Researcher: How does a minibinder grip a surface where hydrophobic side chains lie among arginines and histidines, so that covering the greasy parts means accommodating their polar neighbours? That is the problem on the head-tail adaptor from Micromonosporaceae.

The target is: MQLRDRITRLRAPLIADGYGNQGPDWPAAVTAVLRASVQPASSTEDVVDEQRTVTRWRVWLPRTADLLATDRIEWDGQTYEVEGDVEHWKDRGQLHHLEAVMIKVTQG

The starting binder, of 70 residues, is: PLYNAANMSDAELLAQFDALVAAGEFGPTDDFSAEEVEAAKNASPEDKVRYAKKELRIWDEFEEWLEARQ

Here is the predicted structure of the unmutated complex.
Amino acid sequence: MQLRDRITRLRAPLIADGYGNQGPDWPAAVTAVLRASVQPASSTEDVVDEQRTVTRWRVWLPRTADLLATDRIEWDGQTYEVEGDVEHWKDRGQLHHLEAVMIKVTQG
Amino acid sequence: PLYNAANMSDAELLAQFDALVAAGEFGPTDDFSAEEVEAAKNASPEDKVRYAKKELRIWDEFEEWLEARQ
């Protein structure tokens, strides 16, 4: 694997949603380009039912990459969300690198 | 290696530092606190070179590790 991929991280500021909660303001999102390795997940594309397809990719990043589970990722012309948390992988008790699964659900 | 930072000149490291900051790639981590990241934008050229060398070595080492997994 190599750090040959470029992903665009989208980070939305929070705004009030009118119900006492805060939510992301995606129209106001800021972008950054991150270098990464994008690899197939264990199931890169699943058909969950006749009307939905789930697409997953695993993203490998150096330990200093700035990616949050609430960010969105644009890659290869598609927009993804982070599934679960950004994984913090350790080697000998020290942070070594980051991994994330990015997911997109498509209506068929 | 991706950058080969160990063999970069100070001028090359400074240019790479500016590129990382512009791309949003230089954020808080276990290696750089939030205060250090904010200070880096106003750092002396000598400090920027040190920050860039540390950061780019992390990327070079990680790319080497990824290659070894193949």
């Amino acid at each position: 694997m190599q750090l040959r991929d470029r992903i665009t991280r989208l980070r939305a500021p929070l705004i009030a949603d009118g119900y006492g909660n805060q939510g992301p303001d995606w129209p106001a999102a800021v972008t950054a380009v991150l270098r990464a390795s994008v690899q197939p997940a264990s199931s890169t594309e699943d058909v969950v039912d006749e009307q939905r397809t789930v697409t997953r990719w695993r993203v490998w990043l150096p330990r200093t990459a700035d990616l949050l589970a609430t960010d969105r990722i644009e890659w290869d012309g598609q927009t993804y969300e982070v599934e679960g948390d950004v994984e913090h992988w350790k080697d000998r008790g020290q942070l070594h690198h980051l991994e994330a699964v990015m997911i997109k659900v498509t209506q068929g | 290696p991706l950058y080969n930072a160990a063999n970069m000149s100070d001028a090359e490291l400074l240019a790479q530092f500016d590129a990382l900051v512009a791309a949003g790639e230089f954020g808080p981590t276990d290696d750089f606190s939030a205060e250090e990241v904010e200070a880096a934008k106003n750092a002396s050229p000598e400090d920027k070179v040190r920050y860039a060398k540390k950061e780019l070595r992390i990327w070079d080492e990680f790319e080497e590790w990824l290659e070894a997994r193949q």

Modeller: All the structures and binding outcomes we discuss come from computation, not measurement. Each variant is compared with the baseline, the best design so far.

Researcher: What does F62S do, in the binder's third helix?

Modeller: Predicted binding is reduced. Phe62 nestles among the target's Leu3, Trp60, Leu61, Pro62, His96 and His97. Serine yields no reliable pose, probably because a small polar group leaves that pocket unfilled.

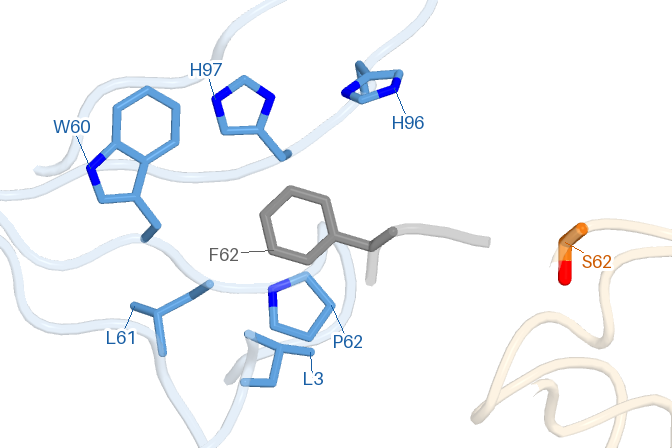
F62S overlaid on the baseline pose, with the old side chain gray, the new one orange, and target residues including Leu3, Trp60 and Pro62 blue. Throughout, dashed lines are the polar contacts of just the one model drawn; only those that persist from model to model count as bonds in the text.

Researcher: And E67K, near that helix's end?

Modeller: It is predicted to be neutral, so Glu67 stays. Lysine loses a hydrogen bond to target Gln2 but still rests against it, and keeps the backbone hydrogen bond with target Met1, which needs no particular charge.

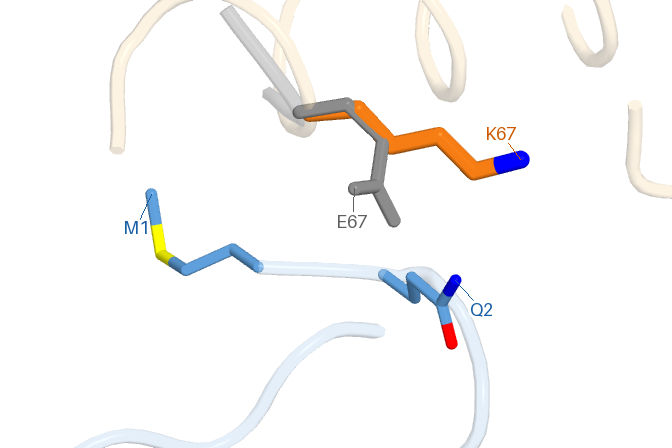
E67K beside target Met1 and Gln2.

Researcher: What about W65Y, one aromatic for another?

Modeller: It underperforms in silico. Trp65 covers the target's Trp60, His96 and His97, whereas the tyrosine variant cannot be placed with confidence. The broader indole may span them better.

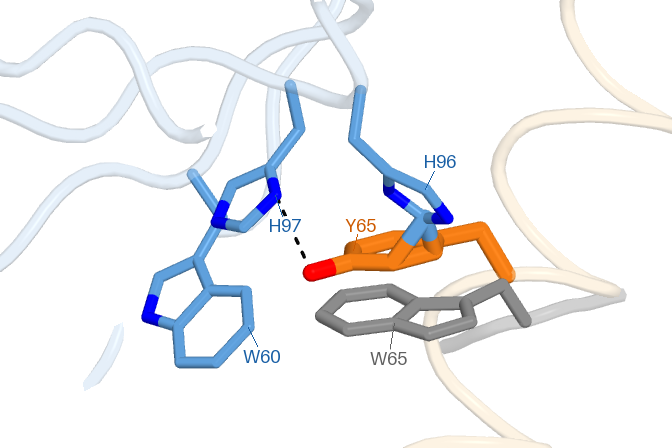
W65Y with target Trp60, His96 and His97.

Researcher: How does E25Y fare, in a binder loop?

Modeller: The replacement is predicted to be deleterious. Glu25 lies against target Leu34, and with tyrosine the binding mode becomes uncertain. That contact alone doesn't explain the loss.

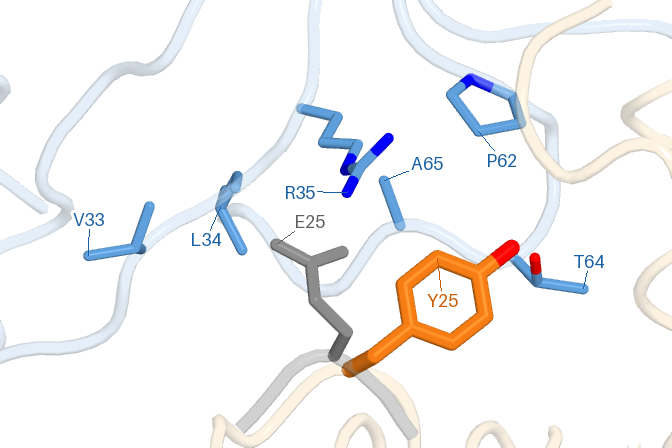
E25Y superimposed on the baseline pose, near target Val33, Leu34 and Arg35.

Researcher: Suppose the loop replacements L2V and D31L come together?

Modeller: Predicted binding is reduced, with no dependable pose. Leu2 touches target Leu3 and Arg35, while Asp31 forms a salt bridge with target Arg63. Either shorter reach or lost charge could be responsible.

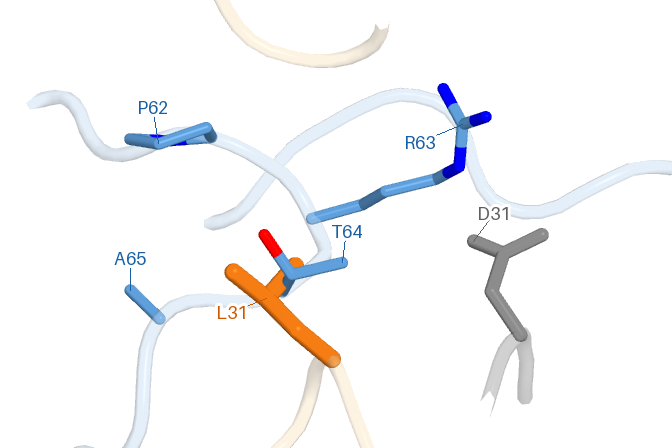
D31L overlaid on the baseline pose, near target Pro62, Arg63 and Thr64.

Researcher: What happens with E25I?

Modeller: It underperforms in silico, and no clear complex emerges. Isoleucine might seem a natural partner for target Leu34, but hydrophobicity alone apparently cannot substitute for glutamate.

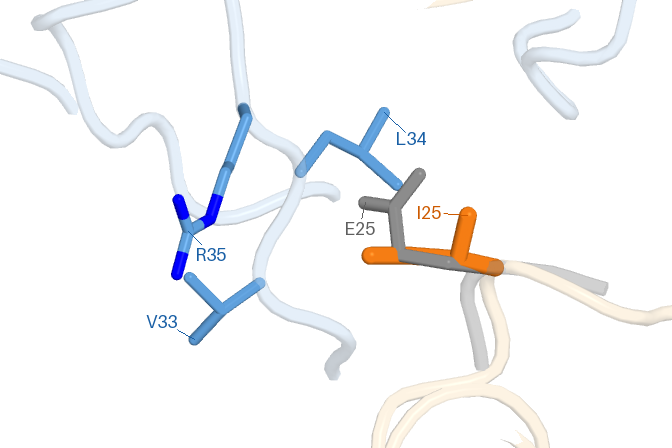
E25I placed on the baseline pose, with target Val33, Leu34 and Arg35.

Researcher: And a larger ring, F62W?

Modeller: That is predicted to be damaging, leaving the binder without a convincing position. Tryptophan may be too bulky for the pocket by target Trp60 and Pro62, just as serine seems too small.

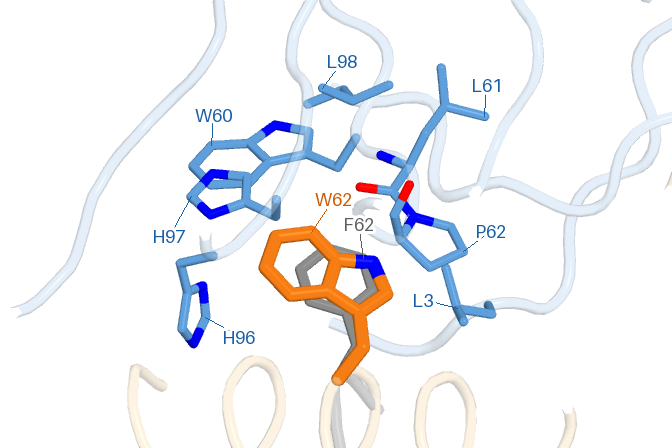
F62W laid over the baseline pose, among target Leu3, Trp60, Pro62 and His97.

Researcher: What does W59L do, also in the third helix?

Modeller: Predicted binding is improved, and this becomes the baseline. Leucine keeps tryptophan's contacts with target Arg35 and Pro62. Binder Glu63 now reaches target Leu3, although binder Glu67 loses its hydrogen bond to target Gln2. The smaller side chain may let the helix settle more comfortably.

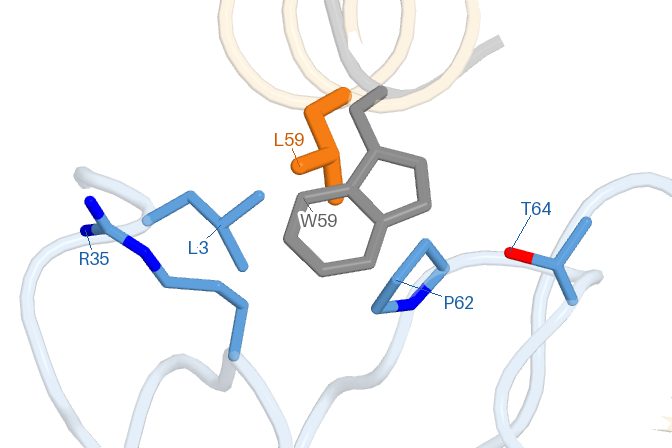
W59L with target Leu3, Arg35, Pro62 and Thr64.

Researcher: How about E25V with P28V, both in a loop?

Modeller: The pair is predicted to be strongly deleterious, with no trustworthy pose. In this baseline, Glu25 touches target Val33 and forms a salt bridge with target Arg35, which valine cannot do. Pro28 has no consistent contact but may shape the loop, so either replacement could matter.

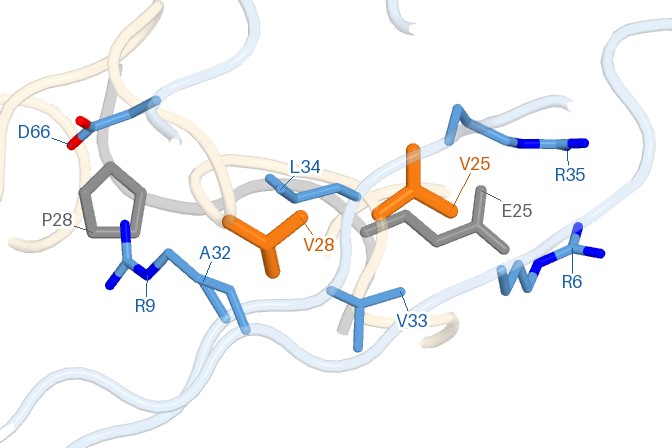
E25V and P28V overlaid on the baseline pose, near target Val33, Arg35 and Asp66.

Researcher: And A19E with A23T, in the first helix?

Modeller: This variant outperforms in silico, and both replacements carry forward. Ala23 only grazes target Val33, whereas Thr23 lies against it and forms a backbone-to-backbone hydrogen bond with that strand residue. Position 19 makes no lasting contact either way. Thr23 looks the likelier contributor, but its effect isn't isolated.

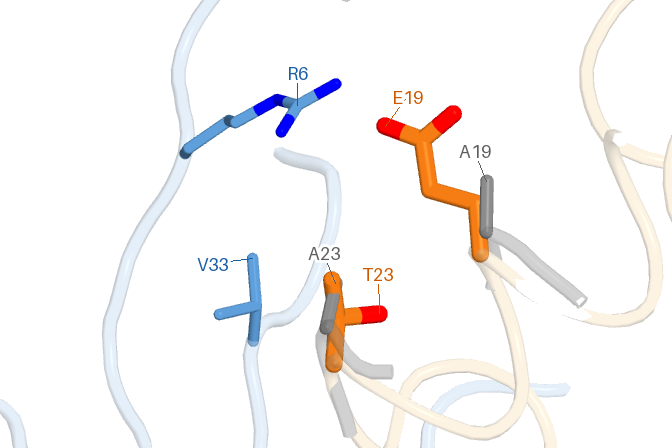
A23T and A19E near target Arg6 and Val33, with the old binder laid onto the new pose.

Researcher: What about L66Y and Q70F, toward the binder's C-terminus?

Modeller: Predicted binding is greatly reduced, and the placement becomes unreliable. Leu66 fits against the target's Met1, Leu3 and Trp60, while Gln70 just brushes that methionine. Aromatic rings may crowd this corner, though their effects can't be separated.

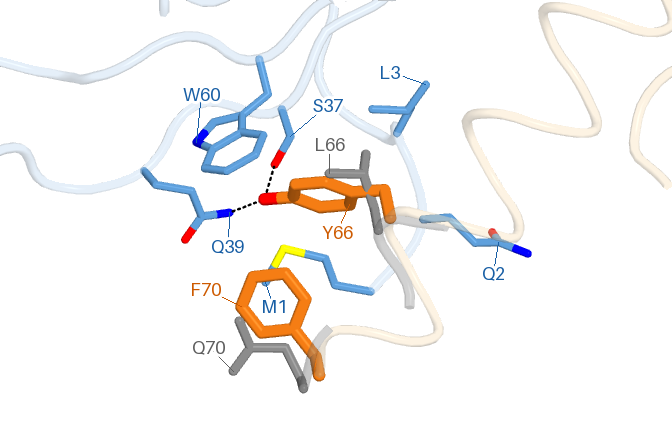
L66Y and Q70F with target Met1, Leu3 and Trp60.

Researcher: At the other end, L2Y?

Modeller: It is predicted to be severely damaging. Leu2 lies against the target's Leu3, Arg4 and Arg35, but tyrosine only skims Leu3 and Arg4. Binder Glu55 also loses its packing against target Thr64. Leucine's shape probably fits the arginines' hydrocarbon stems better.

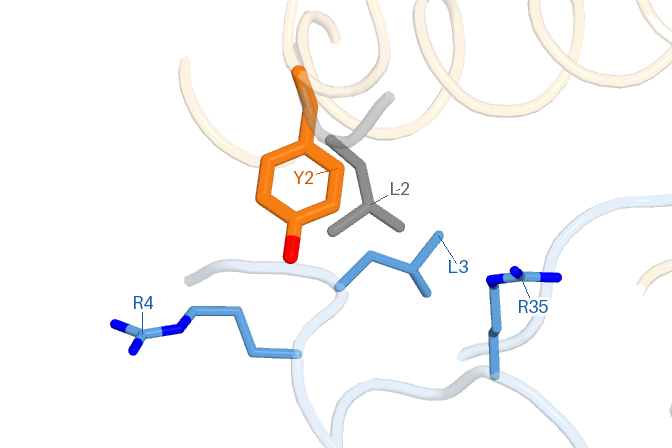
L2Y beside target Leu3, Arg4 and Arg35.

Researcher: F62Y adds a hydroxyl. What follows?

Modeller: It underperforms by a wide margin in silico. The binder adopts a different pose, with tyrosine hydrogen bonding to target Ser37 and Gln39 and leaving target Leu61, Pro62, His96 and His97. The original pocket seems unable to accommodate the hydroxyl.

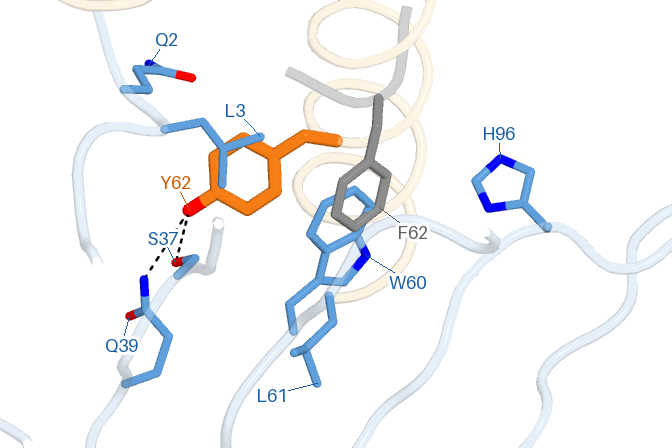
F62Y with target Leu3, Ser37, Gln39 and Trp60.

Researcher: What if E25Y and W65Y are combined on this baseline?

Modeller: Predicted binding is sharply reduced. Tyr25 trades the salt bridge with target Arg35 for a hydrogen bond to its backbone and packing against target Leu34, Arg35 and Pro62. Binder Glu19 gains a salt bridge with target Arg6. Tyr65, however, keeps the target histidines but loses target Trp60. The added contacts apparently don't make up for those lost.

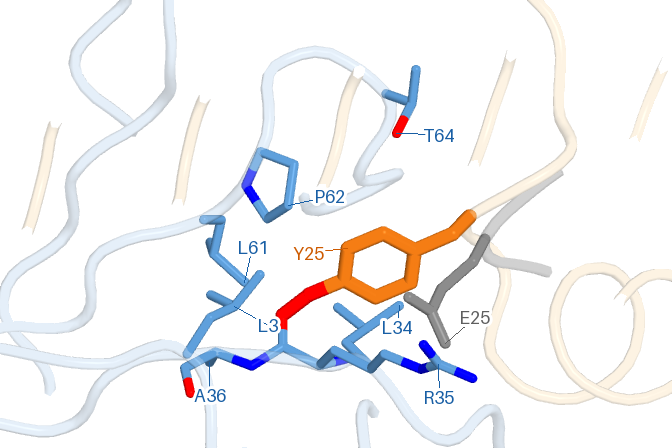
E25Y near target Leu34, Arg35 and Pro62, with the old binder superimposed on the new pose.

Researcher: And L2V with E63L?

Modeller: Together they are predicted to be highly deleterious, giving no settled pose. Glu63, in the third helix, touches target Leu3 and pairs with the charge of target Arg4. Binder Leu2 contacts both too, so the replacements may weaken the same patch.

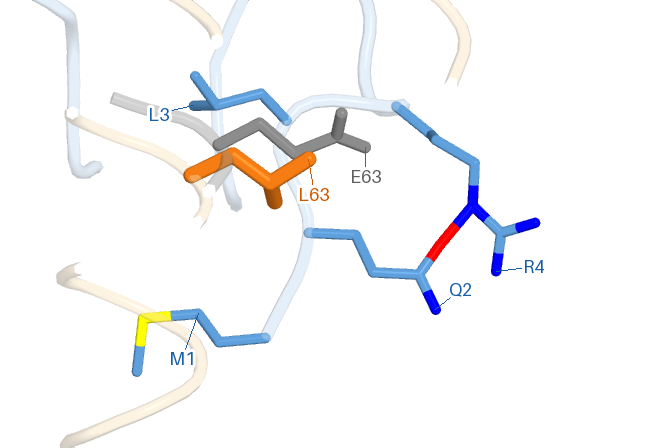
E63L beside target Met1, Gln2, Leu3 and Arg4.

Researcher: How do the shorter side chains of E25D and L59V fare?

Modeller: The variant underperforms markedly in silico. Asp25 preserves the salt bridge with target Arg35, but Val59 retains only target Pro62, losing target Leu3 and Arg35. Lost reach at position 59 is a plausible cause, though aspartate may contribute.

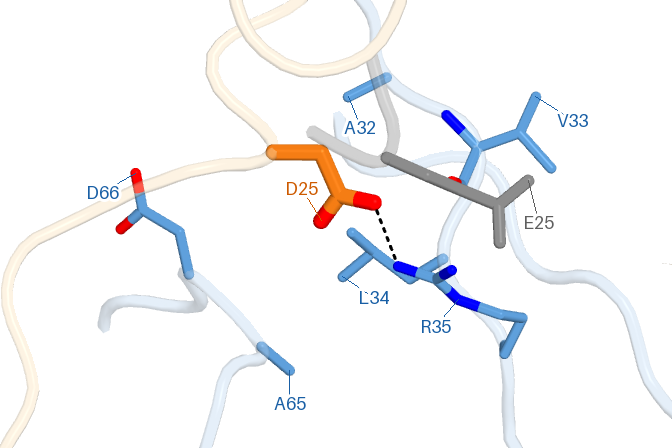
E25D with target Val33, Leu34 and Arg35.

Researcher: What does Q70Y do alone?

Modeller: It is predicted to be very damaging. Tyrosine makes fuller contact with target Met1, but binder Glu55 loses target Thr64, and binder Trp65 loses target Trp60. A local gain at the tail may disturb the wider interface.

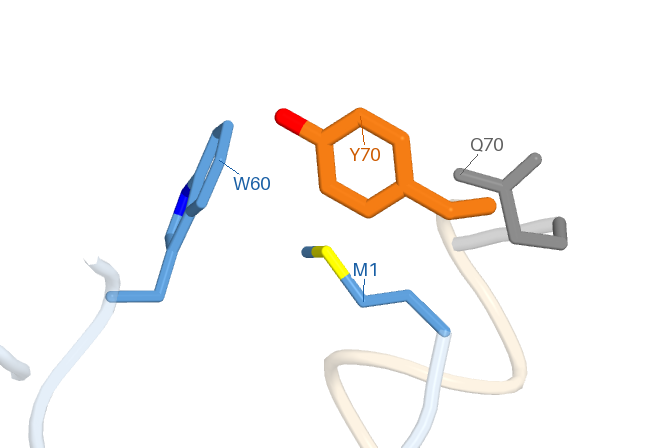
Q70Y with target Met1 and Trp60.

Researcher: And E55F, in the third helix?

Modeller: It is predicted to be strongly advantageous and is kept. Phenylalanine gives up glutamate's hydrogen bond to target Thr64 but still lies against it, perhaps suiting its methyl group. Binder Glu25 gains contact with target Leu34 and a hydrogen bond to target Arg35's backbone, while binder Thr29 reaches target Asp66. The benefit may therefore be spread across the interface.

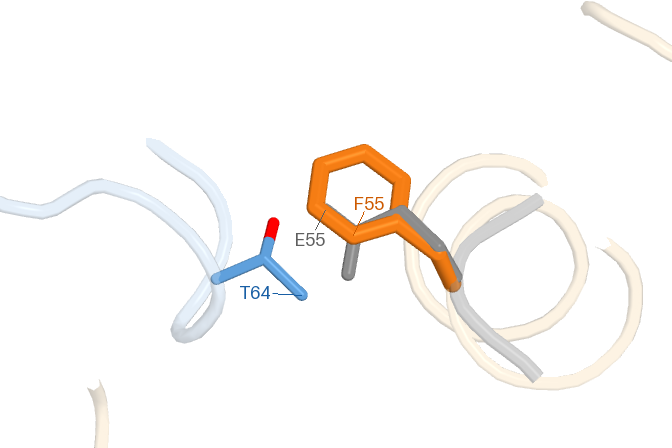
E55F beside target Thr64.

Researcher: Which design is best overall?

Modeller: The one carrying A19E, A23T, E55F and W59L. Its predicted binding is greatly improved over the start, and its interface is modelled with confidence.

Its sequence is: PLYNAANMSDAELLAQFDELVATGEFGPTDDFSAEEVEAAKNASPEDKVRYAKKFLRILDEFEEWLEARQ

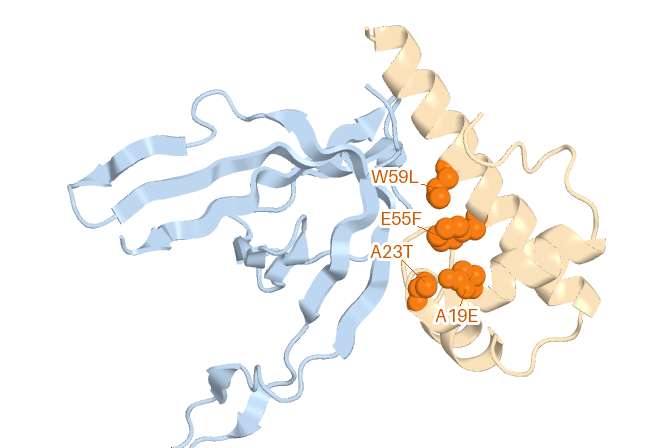
The final complex, with the target pale blue, the binder pale orange, and side chains that differ from the start as orange spheres.

Researcher: So what does this target want from a binder?

Modeller: The predictions favor a closely fitted hydrophobic face on the third helix. Binder Phe62 fills the pocket by target Trp60 and Pro62, and binder Trp65 spans that tryptophan and the neighbouring histidines. Phenylalanine suits position 55, against target Thr64, and leucine suits 59 and probably 66.

Around that face, they favor binder Leu2 against the target's N-terminal loop, and binder Glu25 and probably Thr23 along the target strand from Val33 to Arg35. Binder Asp31 and Glu63 complement target Arg63 and Arg4, although neither is tested alone. Binder position 67, bonded through its backbone, tolerates a charge reversal.

They disfavor shrinking, enlarging or hydroxylating binder Phe62, putting hydrophobic or aromatic residues at 25, and placing tyrosine at 2, 65 or 70. An added contact is favored only when the rest of the interface still fits.